Interviewer: The target is a PepSY domain-containing protein from Gammaproteobacteria, possibly a single domain of it: RDAGTIKSFEELNKNAIAKHPGSSVHDTELEEEYGRYIYQVELRDPQGVKWDLELDAATGAVLKDHQAD

The starting binder is a nanobody: QVQLVESGGGSVQAGGSLRLSCAASGKTFGLFAVGWFRQAPGKEREGVAALISIGGETYYADSVKGRFTVSLDNAKNTVYLQMNSLKPEDTALYYCAAVESKKFRFLGPESYDYWGQGTQVTVSA

The predicted pose of the binder on its target:
């Protein structure tokens, strides 16, 4: 990957799943806002619970982690 | 304002390969992503792959991961879909599509603003 760009989606998904081990990825979205890239991902954990996460795509940091409806 | 033209479709036996092309013209500056979709008879259109403009990152549907590869030729404004190890289940009308907005679902057809006419891929057993 190039400097000043985003992490791979494989790495971003790994970071997201680490928050809810055993989850699968069900939806993905990317947004750019003022030069910042936000990766949004819906996880489904082994109990069927849905989680909406947002990650900073450049750093891989988890910014939001909410149980979805 | 952006026109997309697919080509490279055809008939091939299972295990074979095809390379699809998506030539983009018009005001292509600022496109956020290009995606490939497909639709088999009686099924809904499904996302196959996406190429994101920033960094050239790619994303693939699980069903094609490891078999299909998206690439870009910037000089020709053309995106390619290399399809290897083709299966009868890959038979479909294949579309390229592009995103102008700065927010999109990678494999969600509702996020894509421009669409090509489609090129048929037929894989016989």
């Amino acid at each position: 990957r190039d400097a000043g760009t985003i992490k791979s989606f494989e790495e971003l998904n790994k970071n997201a799943i680490a928050k809810h081990p055993g989850s699968s990825v069900h939806d993905t979205e990317l947004e750019e806002e003022y030069g910042r890239y936000i990766y949004q991902v819906e996880l489904r954990d082994p109990q069927g619970v849905k989680w909406d996460l947002e990650l900073d795509a450049a750093t891989g940091a988890v910014l939001k982690d909410h149980q979805a409806d | 304002q952006v026109q997309l033209v697919e080509s490279g479709g055809g008939s091939v036996q299972a295990g074979g390969s095809l390379r699809l092309s998506c030539a983009a013209s018009g005001k292509t500056f600022g496109l956020f992503a290009v995606g490939w979709f497909r639709q088999a008879p009686g099924k809904e259109r499904e996302g196959v792959a996406a190429l994101i403009s920033i960094g050239g990152e790619t994303y693939y549907a699980d069903s094609v991961k490891g078999r299909f590869t998206v690439s870009l030729d910037n000089a020709k404004n053309t995106v390619y879909l290399q399809m290897n190890s083709l299966k009868p289940e890959d038979t479909a009308l294949y579309y390229c599509a592009a995103v102008e907005s700065k927010k999109f679902r990678f494999l969600g057809p509702e996020s894509y603003d421009y669409w090509g006419q489609g090129t048929q891929v037929t894989v016989s057993a």

Where do they meet?

Designer: Numbering each chain sequentially, the binder's CDR3 runs along the target's acidic strand from D27 to E32. CDR2 covers the target's T5 to F9, and CDR1 touches its L30, E32 and Y37. All structures here are computed, so every effect on binding is a prediction.

Interviewer: The opening round changes the binder's K to I at position 103. What does the lysine touch?

Designer: It lies against the target's E29 and E31, forming a salt bridge with E29. The mutant ranks far worse, and the model cannot place it reliably. An uncharged, branched side chain probably suits those glutamates poorly. The starting design remains the parent, the best so far, on which each round builds.

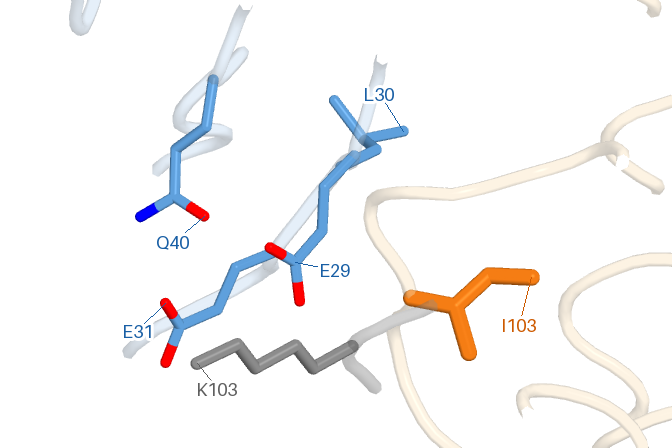
K to I at position 103, overlaid on the parent's pose near target E29 and E31, with the old side chain gray, the new orange and the target blue. In every panel, a dashed line is a polar contact in that particular model; only those that persist from model to model count as bonds in the text.

Interviewer: What about G to S at position 55, Y to G at 59 and F to W at 106?

Designer: G55 has no steady contact. Y59 touches the target's F9 and T28, while F106 touches F9, T28 to L30 and Y39. The trio is expected to hurt badly, leaving no dependable pose. Losing one ring and enlarging another could both matter, but I can't separate them.

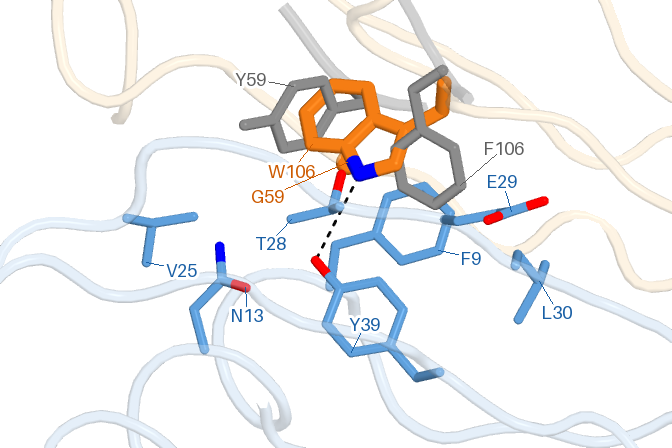
F to W at position 106 and Y to G at 59, near target F9, T28 and Y39.

Interviewer: And I to V at position 54?

Designer: The isoleucine, in CDR2, rests on the target's T5 and Y37. With valine, the modelled interaction gets stronger. It keeps those contacts and adds I6, perhaps because a shorter side chain lets the loop settle closer. This becomes the parent.

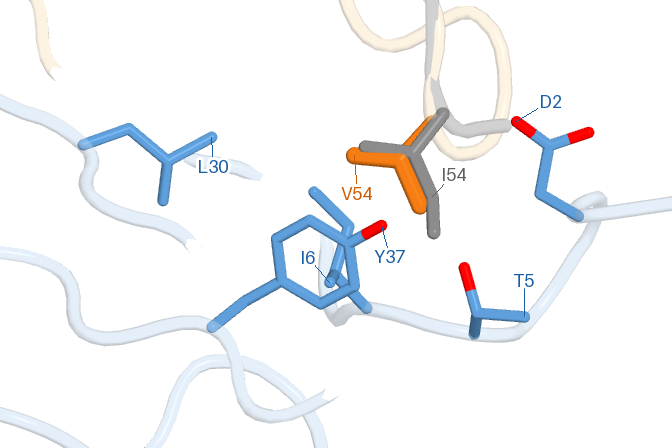
I to V at position 54, near target T5, I6 and Y37.

Interviewer: How does F to L at position 32 fare?

Designer: That CDR1 ring sits against the target's L30, E32 and Y37. The mutant ranks far worse. Leucine only grazes E32, and CDR3's contacts shift: K103 gains a hydrogen bond to the target's Q40, but K102 and K103 lose packing on E32 and E29. The ring seems to fill a space that leucine cannot.

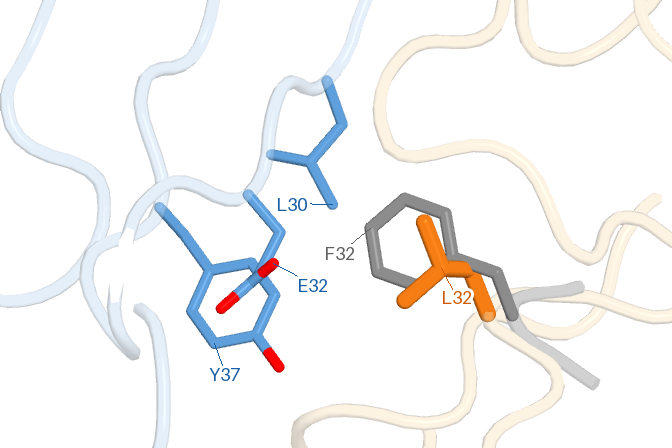
F to L at position 32, near target L30, E32 and Y37.

Interviewer: And the same swap in CDR3, F to L at position 106?

Designer: This ring touches the target's F9, T28, E29, L30 and Y39, and its backbone hydrogen-bonds to T28. Leucine ranks far better and is carried forward. It keeps only F9 and T28, including the backbone bond, while the binder's F104 gains packing on L30. The ring may have crowded the strand, though the contacts alone don't explain so large a gain.

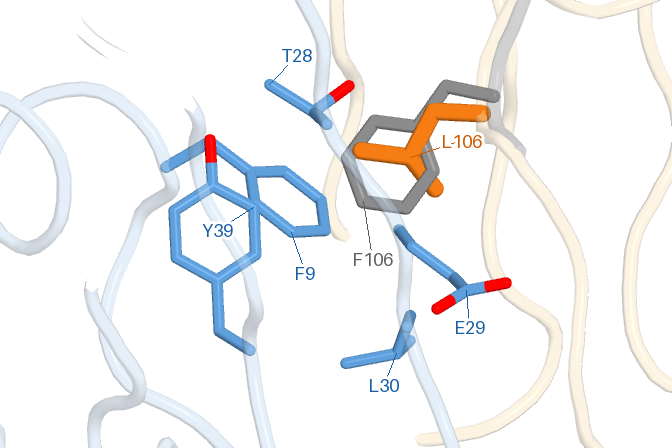
F to L at position 106, near target F9, T28, L30 and Y39.

Interviewer: Next come F to R at position 32, E to W at 57 and L to P at 106.

Designer: F32 covers the target's L30, E32 and Y37, E57 lies along I6, S8 and F9, and L106 meets F9 and T28. Together the mutations are expected to hurt severely, and no credible pose emerges. Charge on a hydrophobic patch, added bulk and a constrained backbone are all possible causes.

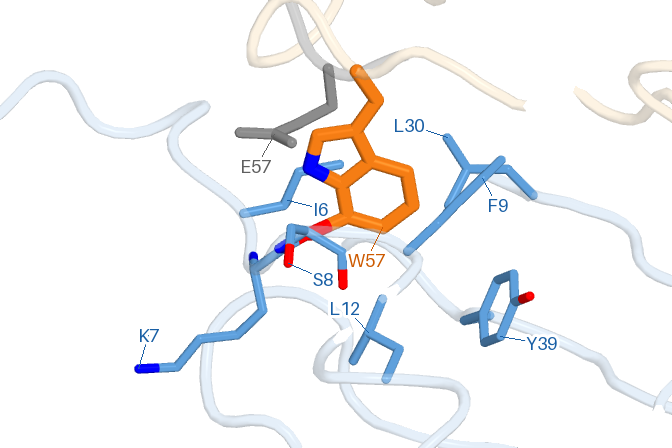
E to W at position 57, near target I6, K7, S8 and F9.

Interviewer: What happens with G to Y at position 55?

Designer: This CDR2 glycine has no consistent partner. The tyrosine version ranks worse, despite touching the target's T5, I6 and Y37 and hydrogen-bonding to T5. The binder's E57 also gains a salt bridge with the target's R1, but V54 loses Y37. The ring may displace a neighbor that already fitted well, or the turn may need glycine's flexibility.

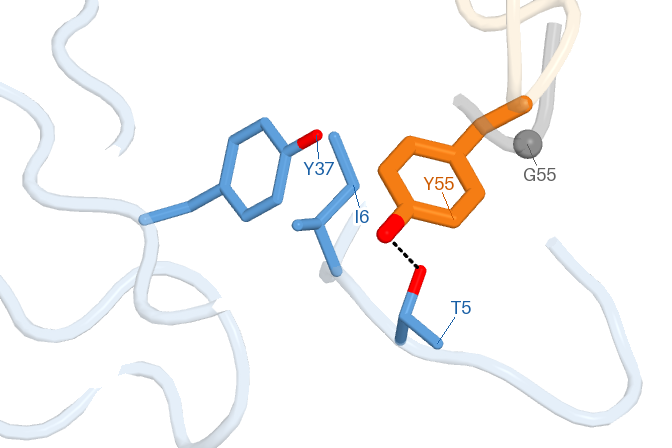
G to Y at position 55, near target T5, I6 and Y37.

Interviewer: And L to P at position 106 by itself?

Designer: Leucine packs against the target's F9 and T28, with that backbone bond to T28. The modelled interaction gets much weaker. Proline only brushes T28, and a new hydrogen bond from the binder's Y59 to T28 doesn't compensate. Proline has no backbone NH to donate, which probably disrupts pairing with the target strand.

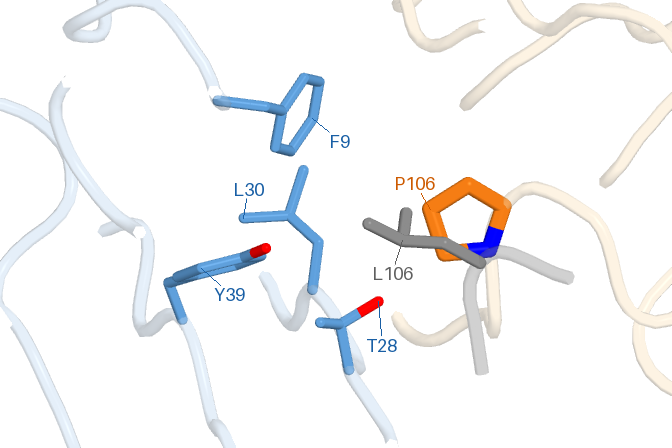
L to P at position 106, near target F9 and T28.

Interviewer: What about K to R at position 103?

Designer: In this parent the lysine touches the target's E29 and E31 without a salt bridge. Arginine ranks about level, so lysine stays. The arginine forms a salt bridge with E29 and keeps E31, while the binder's G55 gains a backbone bond to the target's G4. Given the isoleucine result, a long, positive side chain seems to be what matters.

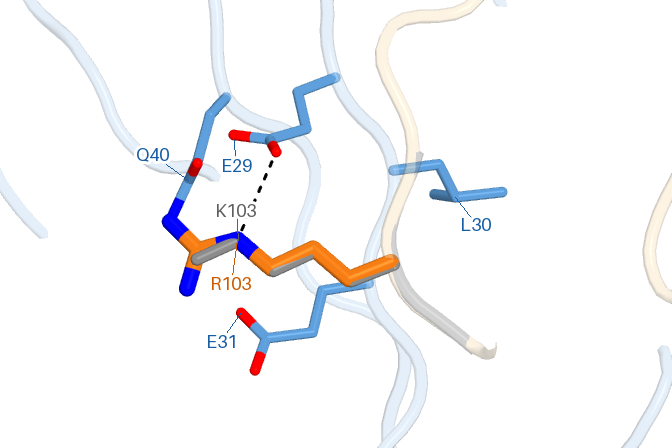
K to R at position 103, near target E29 and E31.

Interviewer: Now take F to K at position 29, I to V at 52 and F to V at 104.

Designer: The binder's F29 has no stable contact, I52 touches the target's F9 and L30, and F104 both packs against L30 and bonds to its backbone. The set is expected to help and becomes the parent. K29 also stays clear of the target, V52 keeps both partners, and V104 retains just the backbone bond. L106 loses its packing on T28. No new contact explains the gain, and no single mutation can take the credit.

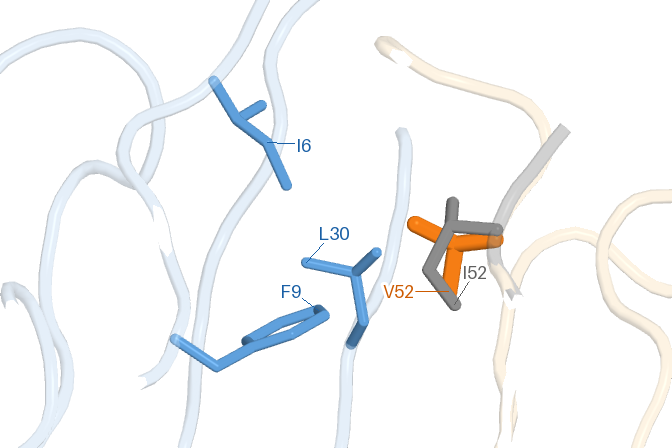
I to V at position 52, near target I6, F9 and L30.

Interviewer: How about Y to W at position 59?

Designer: The tyrosine spans the target's F9 and T28. Tryptophan ranks worse. It keeps F9 but trades T28 for E10, although the binder's K103 regains its salt bridge with E29. Tyrosine's shape probably fits better between the helix and the strand.

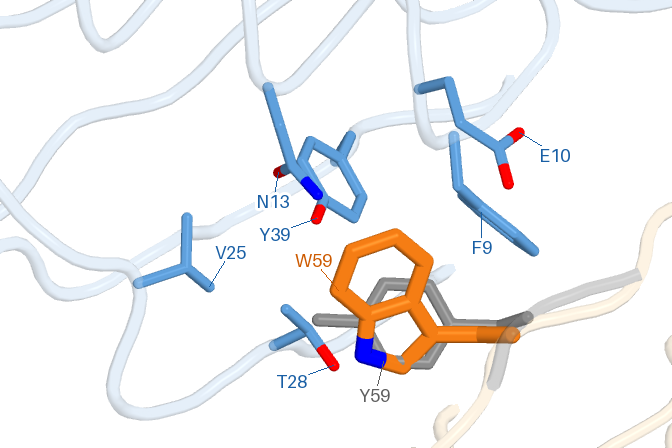
Y to W at position 59, near target F9, E10 and T28.

Interviewer: Then V to L at position 52, E to W at 57 and T to K at 58?

Designer: V52 touches the target's F9 and L30, E57 follows I6, S8 and F9, and T58 skims F9. The modelled interaction gets far weaker. Yet L52 and K58 keep the same partners, and W57 adds K7 and a hydrogen bond to I6's backbone. The contacts don't account for the drop; crowding in CDR2 is only a guess.

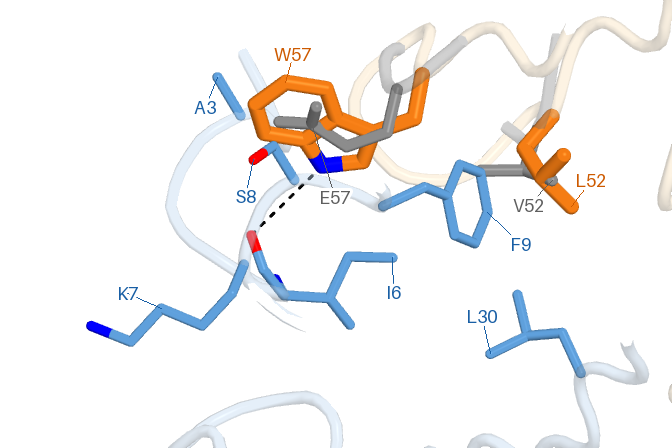
E to W at position 57 and V to L at 52, near target I6, K7, F9 and L30.

Interviewer: What does R to G at position 105 do?

Designer: The arginine lies against the target's D27 in a salt bridge. Glycine is expected to hurt greatly, and the binder's placement becomes uncertain. The mutation removes the charge pair and may also loosen the stretch of CDR3 that pairs with the target.

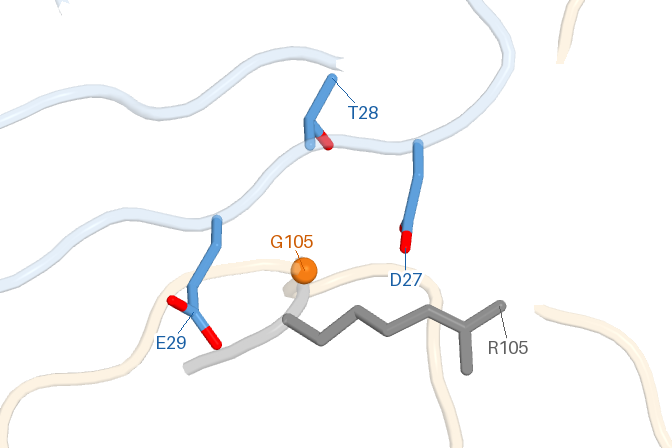
R to G at position 105, overlaid on the parent's pose near target D27, T28 and E29.

Interviewer: And E to N at position 57?

Designer: The glutamate contacts the target's I6, S8 and F9. The ranking hardly moves, and the parent stands. Asparagine keeps I6 and F9, loses S8 and hydrogen-bonds to K7's backbone. Negative charge appears unnecessary here.

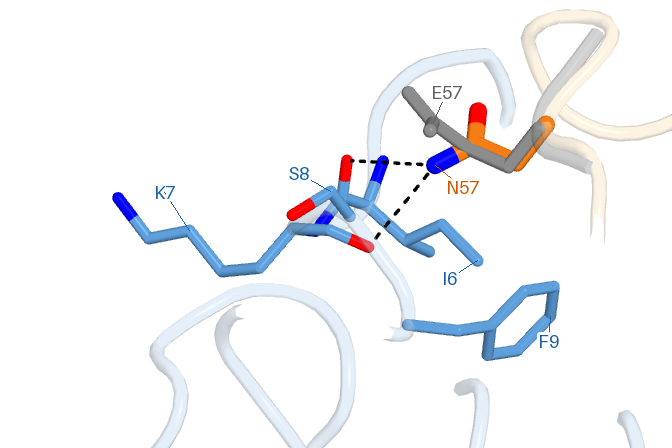
E to N at position 57, near target I6, K7, S8 and F9.

Interviewer: Consider F to I at position 32, T to V at 58 and L to Y at 106.

Designer: F32 now touches the target's L30, E31, E32 and Y37. T58 grazes F9, while L106 packs against F9 and bonds to T28's backbone. This combination ranks far worse, with no trustworthy pose. That fits the earlier preferences for a ring at 32 and leucine at 106, without isolating either.

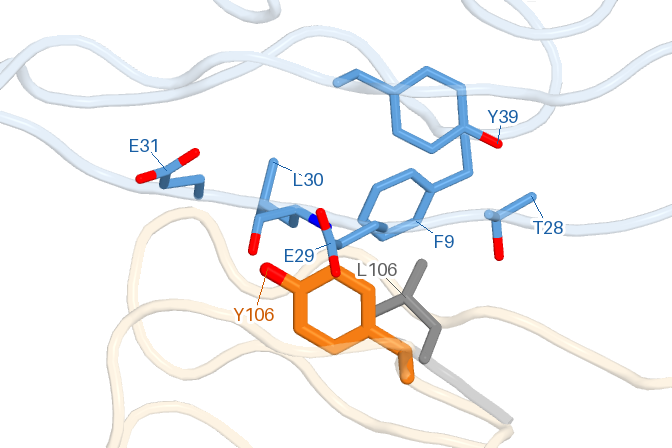
L to Y at position 106, overlaid on the parent's pose near target F9, T28 and Y39.

Interviewer: What about T to F at position 58, Y to H at 59 and K to V at 102?

Designer: T58 is marginal to the target's F9, and Y59 covers F9 and T28. K102 meets E32 through packing, a salt bridge and a backbone bond. The modelled interaction gets much weaker. F58 stays marginal, H59 keeps F9 and hydrogen-bonds to T28, and V102 holds only the backbone bond. The lost salt bridge is a plausible cause, though the other mutations could contribute.

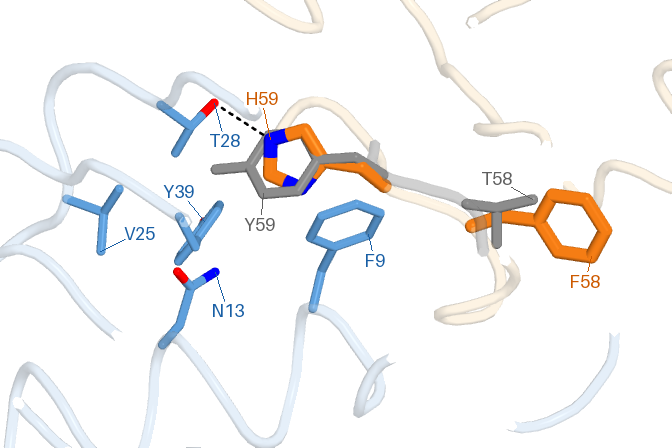
Y to H at position 59 and T to F at 58, near target F9 and T28.

Interviewer: Which design comes out best overall?

Designer: The one carrying K29, V52, V54, V104 and L106. It ranks far better than the start, and its predicted interface is confident: QVQLVESGGGSVQAGGSLRLSCAASGKTKGLFAVGWFRQAPGKEREGVAALVSVGGETYYADSVKGRFTVSLDNAKNTVYLQMNSLKPEDTALYYCAAVESKKVRLLGPESYDYWGQGTQVTVSA

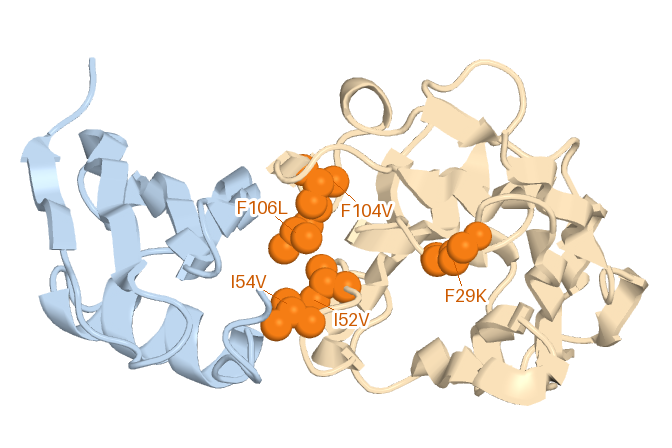
The final complex, with the target pale blue, the binder pale orange and side chains that differ from the start as orange spheres.

Interviewer: So what does this target want from a binder?

Designer: The predictions favor a CDR3 that pairs with the target strand, through backbone bonds from binder positions 102, 104 and 106 to E32, L30 and T28. They also favor positive side chains facing its acids: K102 at E32, lysine or arginine at 103 by E29 and E31, and R105 at D27.

Around the target's F9, L30 and Y37, fit seems to count for more than bulk. The preferred binder residues are phenylalanine at 32, tyrosine at 59, leucine at 106 and valine at 54. Valines at 52 and 104 have support only as part of a group, and position 57 accepts glutamate or asparagine.

The predictions argue against proline at 106, removing the positive side chains, giving up the ring at 32, or introducing larger rings at 55 and 59, even when these bring new contacts.